Mutating a minibinder against bacterial D-aminoacyl-tRNA deacylase

The target was a bacterial D-aminoacyl-tRNA deacylase, with this sequence: MRALLQRVQGASVAIQGDTIASIGPGLLVFLGIKKGDTDDHVQYLAKKVLQCRLFVSDNQKMGQDIRQVGGEILVVSQFTLYGNCRKGNRPSFDDAAPPQQAEDLYRHFLSQLKGAYDRVQAGKFAANMQVSLTNDGPVTLLLEHP

The starting design was an 80-residue minibinder: SILLVPAKSSKGVTLTTTYNDNRGGYIVEVDIRVDGRSLTVRDEASRASERRARAFARRVERAARELGASAEVVLLFFDR

In silico complex, binder last:
Amino acid sequence: MRALLQRVQGASVAIQGDTIASIGPGLLVFLGIKKGDTDDHVQYLAKKVLQCRLFVSDNQKMGQDIRQVGGEILVVSQFTLYGNCRKGNRPSFDDAAPPQQAEDLYRHFLSQLKGAYDRVQAGKFAANMQVSLTNDGPVTLLLEHP
Amino acid sequence: SILLVPAKSSKGVTLTTTYNDNRGGYIVEVDIRVDGRSLTVRDEASRASERRARAFARRVERAARELGASAEVVLLFFDR
């Protein structure tokens, strides 16, 4: 399971020109689900998203997590995080989870975040989305488990 | 799919990126703002290739330099 994190001043998701989710300062999370991913992988990555110290306090320049700074989280499903191109021009998607399993684990990932923090928004699973963000920093982190 | 991710920038640079992931995770534009000045780098190609994505990243980095700043863009390749 992969989560690509970007620290943002703001981010939004639009479908056919209609904004369906928008956040201020916080984290944009692209979530990819692999074949063989489990609920335990969801729990691990959701915890890591909440506990990563990507924010700086004025006091000590210490790393703070998203909840300590009161930031918002926007989650976007990105199945293409498990695209694989082998030698030549023959891409393989065998590592990407089937759509129904990916949706179930994506919804579980959202449920884990929302159970621990109230400032969580999401795009629409498997929709054609326009994702806009303004970087803060920039800071980009790729989380993977196992 | 190809995702363009800003990795570094000089102070006072604001990068706003719009992704259109309806058919392959393609970047449509990057707005670069420095000290009230701005440049927009847009790619209108219907499909990204690695060569085009690298050329687009170089255009973003050049636009930052034209504004008297710096930006570094990293390509993350997510094959389909």
């Amino acid at each position: 399971m992969r989560a690509l994190l970007q620290r943002v001043q703001g981010a939004s998701v639009a479908i056919q020109g209609d904004t369906i989710a928008s956040i201020g300062p916080g984290l944009l999370v692209f979530l990819g689900i692999k074949k063989g991913d489990t609920d335990d992988h969801v729990q691990y990555l959701a915890k890591k998203v909440l506990q990563c110290r990507l924010f700086v306090s004025d006091n000590q320049k210490m790393g703070q997590d998203i909840r300590q700074v009161g930031g918002e989280i926007l989650v976007v499903s990105q199945f293409t995080l498990y695209g694989n191109c082998r030698k030549g021009n023959r891409p393989s998607f065998d590592d990407a989870a089937p759509p129904q399993q990916a949706e179930d684990l994506y919804r579980h990932f959202l449920s884990q975040l929302k159970g621990a923090y109230d400032r969580v928004q999401a795009g629409k699973f498997a929709a054609n989305m326009q994702v806009s963000l303004t970087n803060d920093g920039p800071v980009t982190l790729l989380l993977e488990h196992p | 799919s190809i995702l363009l991710v800003p990795a570094k920038s000089s102070k006072g640079v604001t990068l706003t990126t719009t992704y259109n992931d309806n058919r392959g995770g393609y970047i449509v534009e990057v707005d670069i703002r420095v000290d009230g000045r701005s440049l927009t780098v847009r790619d209108e190609a219907s499909r990204a290739s690695e060569r085009r994505a690298r050329a687009f990243a170089r255009r973003v980095e050049r636009a930052a330099r034209e504004l008297g700043a710096s930006a570094e863009v990293v390509l993350l390749f997510f094959d389909r």

All structures and changes in binding described here came from computation, and none was measured.

The first candidate carried L15Y, L76K, F78L and R80P, and its predicted interface was far worse than that of the starting design. No reliable pose was found. Binder Leu76 and Phe78 had rested on target Leu4 and Leu81, so a charged lysine may have been unwelcome there, although any of the four mutations could have contributed.

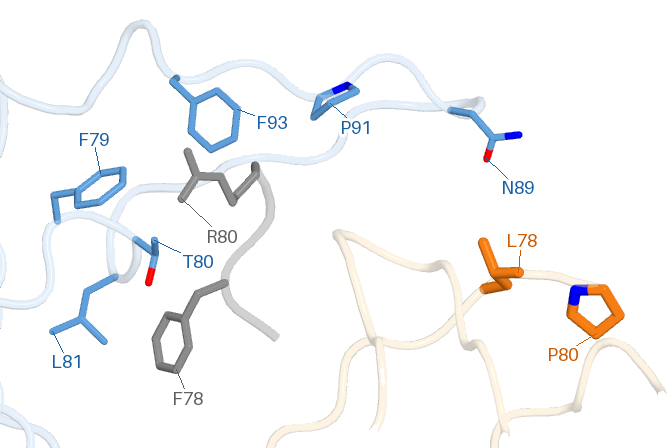
F78L and R80P are overlaid on the earlier pose near target Thr80, Leu81 and Phe93, with old side chains gray, new ones orange and target residues blue. Each close-up shows one of several predicted models, with close polar atoms joined by dashes; the description keeps to bonds found in a majority of the models.

For T16S with D21N, the predicted effect on binding was favorable. Binder Ser16 kept the hydrogen bond that threonine had made to target Thr134, and Asn21 kept the backbone pairing with target Met129. These unchanged contacts did not explain the gain. The candidate became the working design.

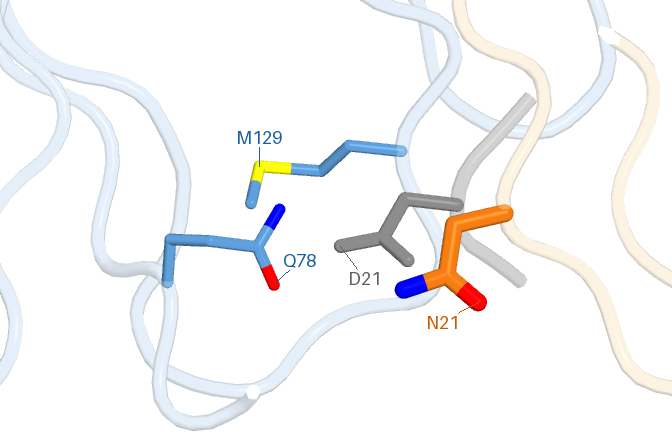
D21N is shown with target Gln78 and Met129.

With L15V, S16T, N22T and E44T, the modelled complex seemed more loosely bound. Binder positions 15 and 16 still bonded to target Asn135 and Thr134, but position 22 lost a faint contact with target Asn128. Elsewhere, binder Pro6 and Leu76 stopped packing against target Pro138 and Leu4, which may account for the decline.

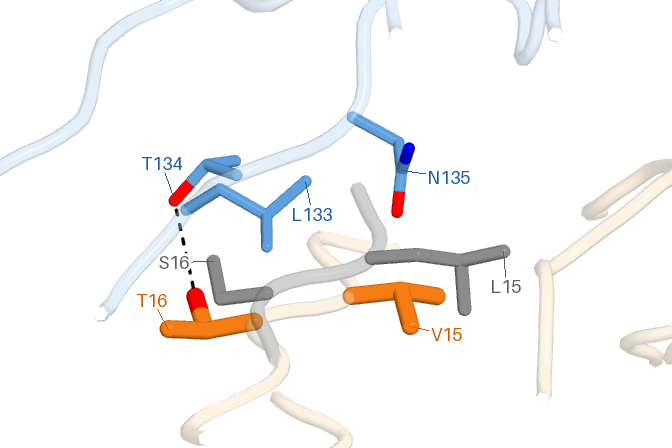
L15V and S16T are shown with target Leu133, Thr134 and Asn135.

The predicted grip of the L3N, V5I, Y19E and D79L variant loosened greatly, leaving no dependable pose. Binder Leu3 had packed against target Leu4, and Tyr19 against target Phe30 and Leu133. Placing an amide and a carboxylate against these nonpolar residues was plausibly costly, since polar groups give up water on burial.

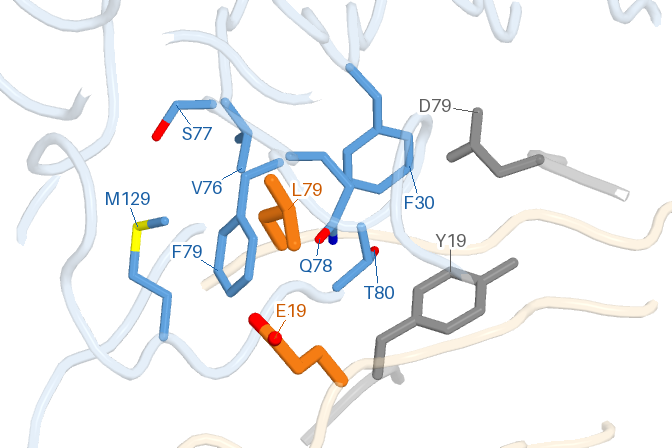
D79L and Y19E are overlaid on the earlier pose near target Phe30, Gln78 and Thr80.

When introduced together, I2L, N20Q, D79G and R80Q improved predicted binding. Binder Asn20 had only brushed target Met129, whereas the longer glutamine packed against target Gln130. Gly79 gave up the aspartate's contact with target Asn84, Gln80 lightly touched target Asn84 through Arg86, and Leu2 made no steady contact. The extra reach at position 20 may have offset the loss of packing between binder Tyr19 and target Phe30. All four mutations entered the working design.

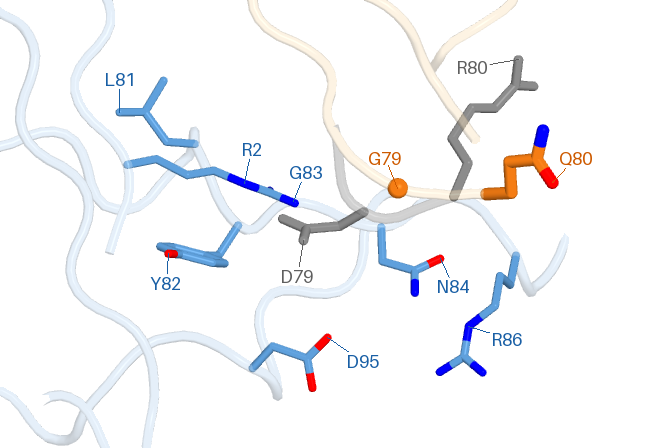
D79G and R80Q are shown with target Gly83, Asn84 and Arg86.

Prediction placed A7H, K8A, S49N and F78I far below the working design. The pose shifted, and binder His7 gained a hydrogen bond to target Thr140. However, position 49 lost target Asn89, and Ile78 touched target Thr80 and Leu81 where phenylalanine had spanned Arg2, Leu81 and Leu142. A new hydrogen bond was thus no guarantee of a better interface.

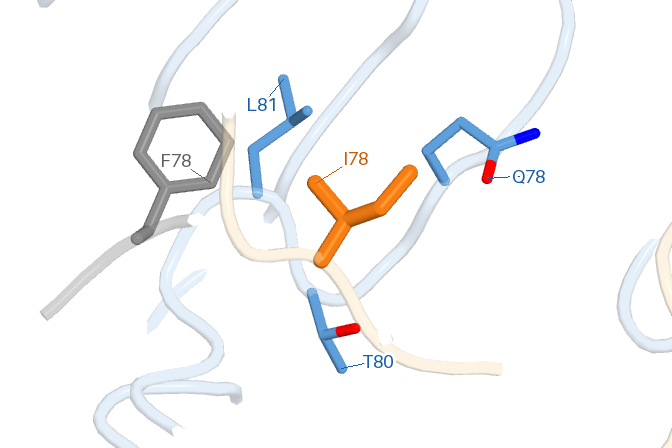
F78I is shown with target Gln78, Thr80 and Leu81, with the old binder overlaid on the new pose.

The computed interface for L4Y, A7V, T17E and F78Y was far worse, and the binder had no well-defined placement. Binder Thr17 had both paired with the backbone of target Leu133 and packed against that residue. Glutamate brought charge to this nonpolar spot, while Tyr78 added a hydroxyl to a ring that had lain against two target leucines. Either could have hurt.

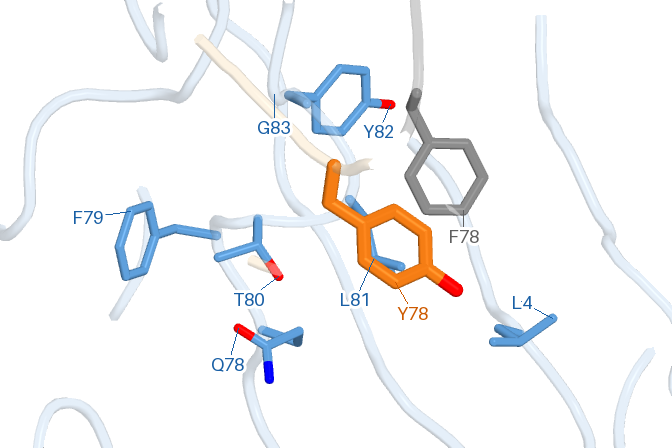
F78Y is overlaid on the earlier pose near target Leu4, Thr80 and Leu81.

For E50N with V74Y, the predicted effect was essentially null. Binder Glu50 had only grazed target Asn89, and neither new residue contacted the target steadily. Nearby packing was reshuffled: binder Leu3 gained target Phe30, while Phe78 traded target Arg2 and Leu142 for Thr80. The working design was retained.

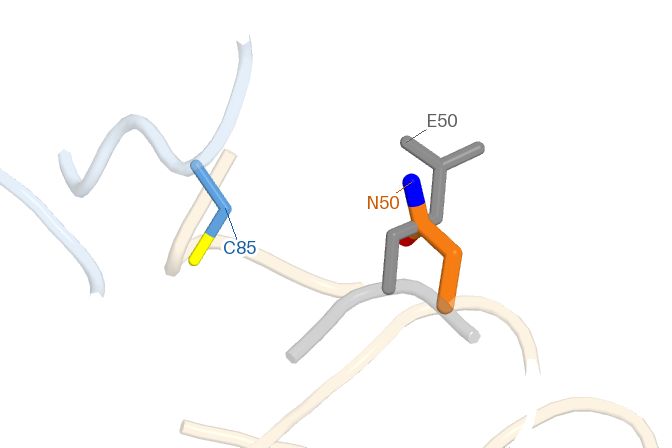
E50N is shown with target Cys85.

With L4Y, A48T, E50K and V74E, the modelled complex seemed much more loosely bound and lacked a trustworthy pose. Of the replaced binder residues, only Ala48 had packed firmly, against target Pro91. L4Y had now appeared in two such candidates, casting suspicion on it even though binder Leu4 had no steady target contact.

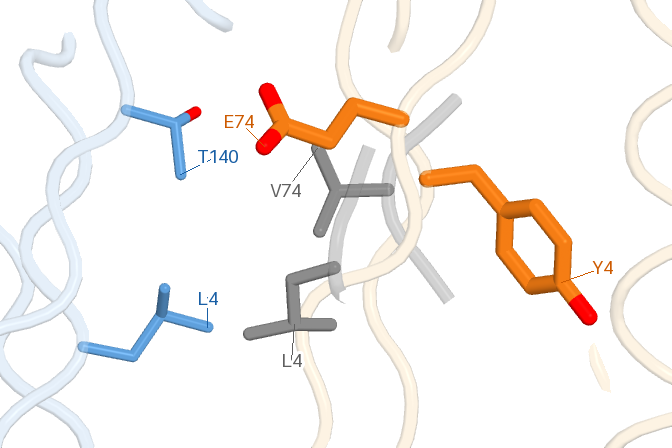
L4Y and V74E are overlaid on the earlier pose near target Leu4 and Thr140.

The expected grip of the A7S, S16R, A48E and S49H variant loosened sharply. Binder Arg16 merely skimmed target Ser12 and Ser132 through Thr134, losing serine's hydrogen bond to Thr134. Positions 48 and 49 also let go of target Pro91 and Asn89. Small side chains appeared to suit these close approaches better.

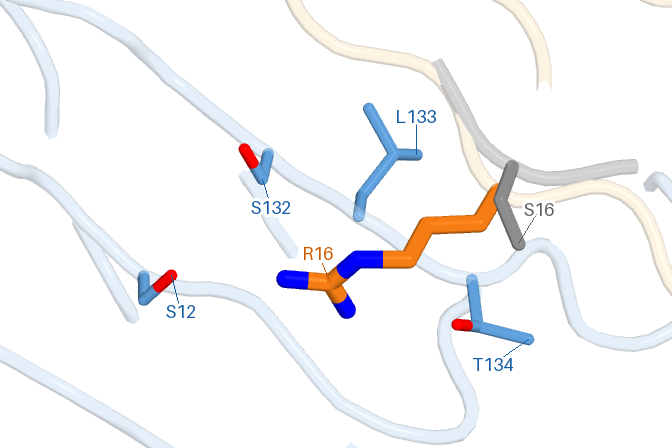
S16R is shown with target Ser12, Ser132, Leu133 and Thr134.

Introducing L4Q and K8S severely impaired predicted binding, and no convincing pose remained. Binder Lys8 had touched target Pro138 only lightly, so the old contacts offered little explanation. One possibility was that binder Leu4 supported the fold or position of the first strand.

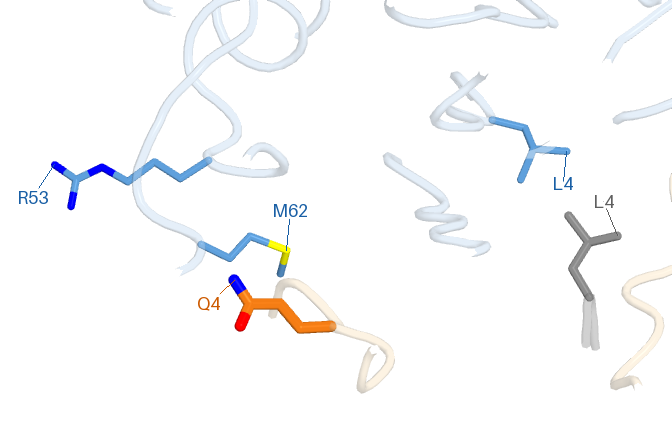
L4Q is overlaid on the earlier pose near target Leu4, Arg53 and Met62.

P6D, K8D, Y19L and F78V were together predicted to rank above the working design. Binder Pro6 had scarcely reached target Thr140. In a shifted pose, Asp6 hydrogen-bonded to target Asn135, Thr140 and the backbone of Val139, and both new aspartates packed against Pro138. A short carboxylate can accept several hydrogen bonds, making Asp6 a likely, though not isolated, contributor.

Binder Leu19 preserved the backbone pairing with target Val131, and Val78 kept only Leu81 of phenylalanine's partners. Meanwhile, binder Leu2 gained target Phe30 and Leu81, and binder Leu4 reached target Gln6. This became the working design.

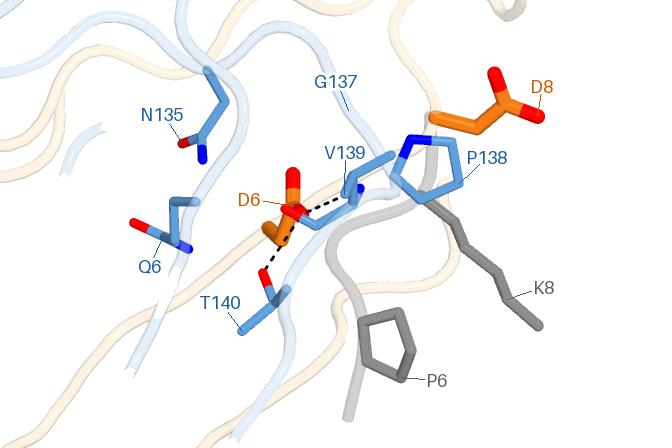
P6D and K8D are shown with target Asn135, Pro138, Val139 and Thr140, with the old binder overlaid on the new pose.

The predicted interface for S16Y with L19I was far worse, with no settled pose. Both binder positions lay on the strand that paired with the target, at Thr134 and Val131. Tyrosine was probably too large to reproduce serine's hydrogen bond, and isoleucine's branch near the backbone may have fitted poorly.

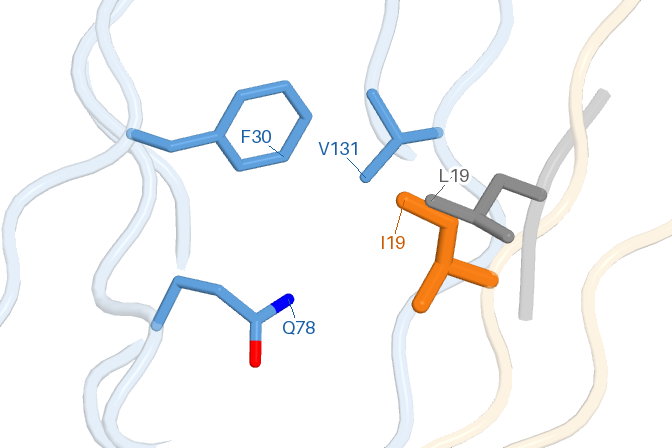
L19I is shown with target Phe30, Gln78 and Val131.

For L19T with N21Y, the computed effect was unfavorable. Binder Thr19 still paired with target Val131, but Tyr21 only packed against target Gln78, to which asparagine had hydrogen-bonded. New backbone bonds from binder Val5 and Gln80 to target Asn135 and Gly83 apparently did not compensate.

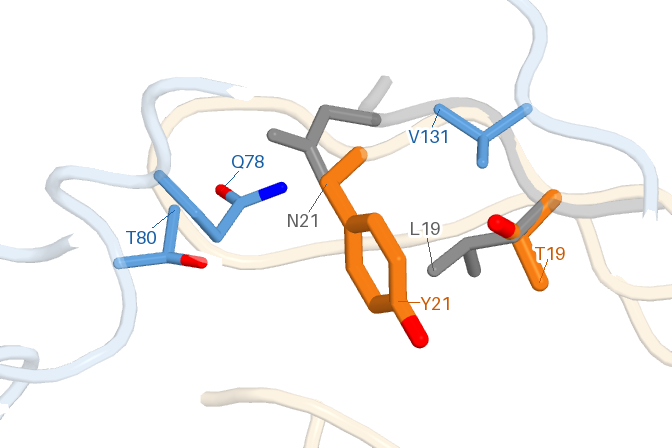
L19T and N21Y are shown with target Gln78, Thr80 and Val131.

With L4V, D8H, T17E and Q20E, the predicted complex seemed far more loosely bound. The shorter binder Val4 no longer reached target Phe30. The other three positions kept their partners, although Glu17 now held a charge against target Leu133. Binder Ser9 also lost its hydrogen bonds to target Gly137, and Thr18 its packing with target Gln130, suggesting a disturbance beyond the mutated sites.

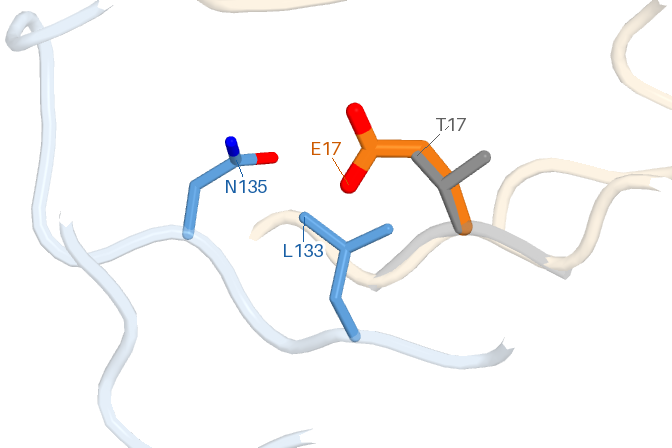
T17E is shown with target Leu133 and Asn135.

The modelled grip of the S1H, D8Y, T17Y and L19I variant loosened drastically, and no pose could be trusted. Binder Ser1, Asp8 and Thr17 had lain against target Thr80, Pro138 and Leu133. Three bulky rings at these sites could have caused crowding, though L19I was again a suspect.

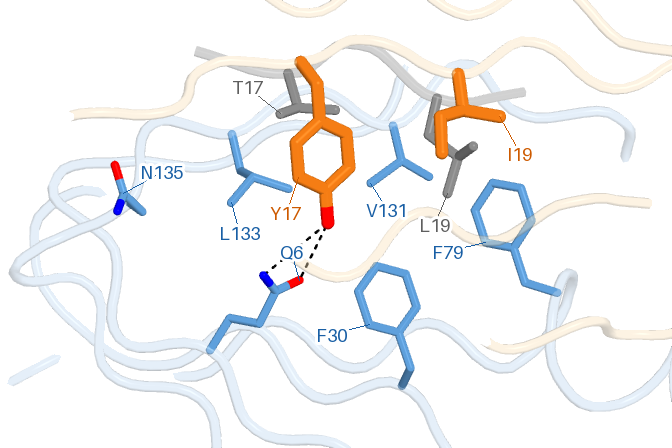
T17Y and L19I are shown with target Phe30, Val131 and Leu133.

When introduced into the working design, L2Y, L15F, S16A and Q20N greatly impaired predicted binding and left the pose unresolved. Binder Leu2 had nestled among target Phe30, Gln78 and Leu81, where tyrosine may not have fitted. Ala16 also lacked the hydroxyl that had bonded to target Thr134.

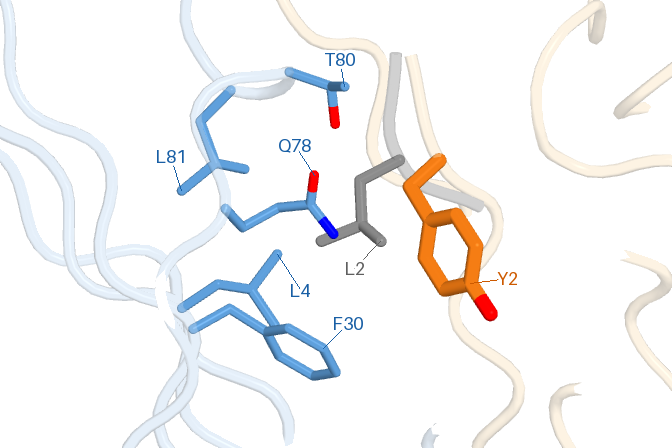
L2Y is overlaid on the earlier pose near target Phe30, Gln78 and Leu81.

Prediction placed S1A with L76I above the working design. Binder Ala1 lost the backbone hydrogen bonds to target Thr80, and Ile76 packed against target Leu4 and Thr140 just as leucine had. Binder Leu4 also lost contact with target Leu4. The contacts did not explain the gain, although isoleucine generally suits a strand. Both mutations were carried forward.

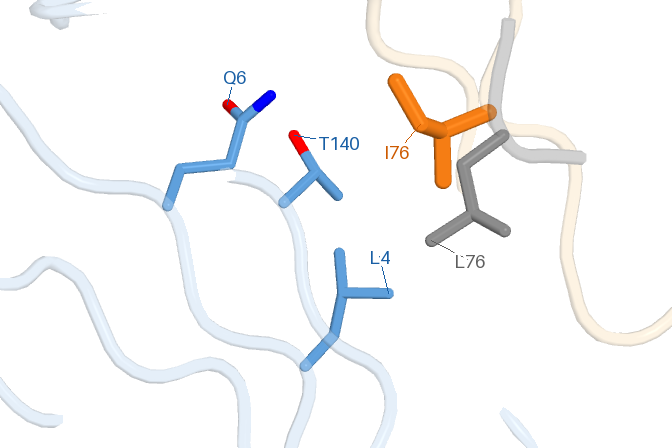
L76I is shown with target Leu4, Gln6 and Thr140.

The predicted interface for D8M with G79S was far worse. Binder Met8 still packed against target Pro138, and Ser79 added a hydrogen bond to target Thr80 and packing with Leu81, which glycine had only brushed. Yet binder Leu2 lost target Leu4 and Leu81, and Val5 lost its backbone bond to target Gln6. The local gain may have come at the first strand's expense.

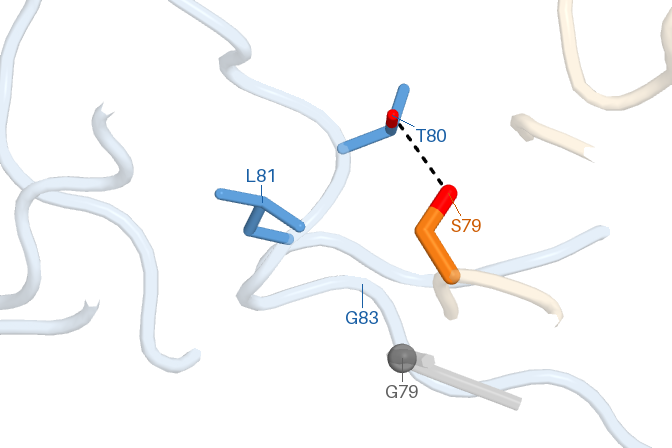
G79S is shown with target Thr80, Leu81 and Gly83.

The best design overall was therefore the candidate that added S1A and L76I, and it retained I2L, P6D, K8D, T16S, Y19L, N20Q, D21N, F78V, D79G and R80Q. It was predicted to bind far better than the starting design, with a confidently modelled interface.

Its sequence was: ALLLVDADSSKGVTLSTTLQNNRGGYIVEVDIRVDGRSLTVRDEASRASERRARAFARRVERAARELGASAEVVLIFVGQ

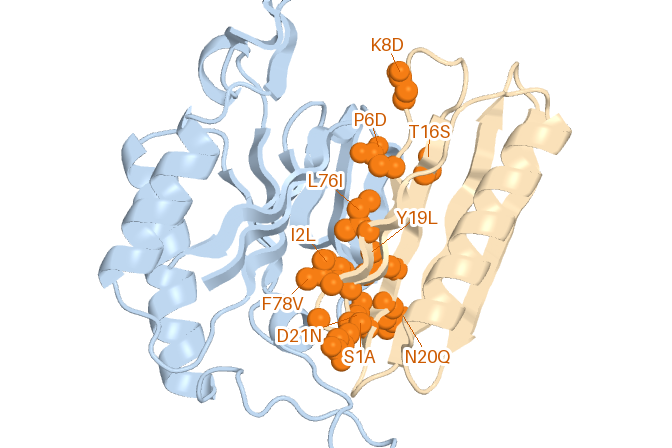
The final complex is shown with the target pale blue, the binder pale orange and side chains that differ from the start as orange spheres.

The predictions favored a binder strand, at positions 15 to 19, paired by its backbone with target Val131, Leu133 and Asn135. Along it, they favored small hydroxyl residues at 16 and 18 for target Thr134 and Ser132, threonine at 17 against target Leu133, and leucine at 19. They also favored aliphatic side chains at binder positions 2, 4, 76 and 78 over target Leu4, Phe30, Leu81 and Leu142. Polar anchoring came from binder Asp6 and Ser9, bonded to the target segment from Asn135 to Thr140, with Asp8 against target Pro138. Binder Gln20 and Arg47 added hydrogen bonds to target Asn128 and Asn89.

Because every candidate combined mutations, these preferences remained inferences. The predictions argued against bulk at binder positions 16 and 17, charge against the target's nonpolar residues, replacing binder Leu4 or Asp8, and adding a local contact at the cost of established packing elsewhere.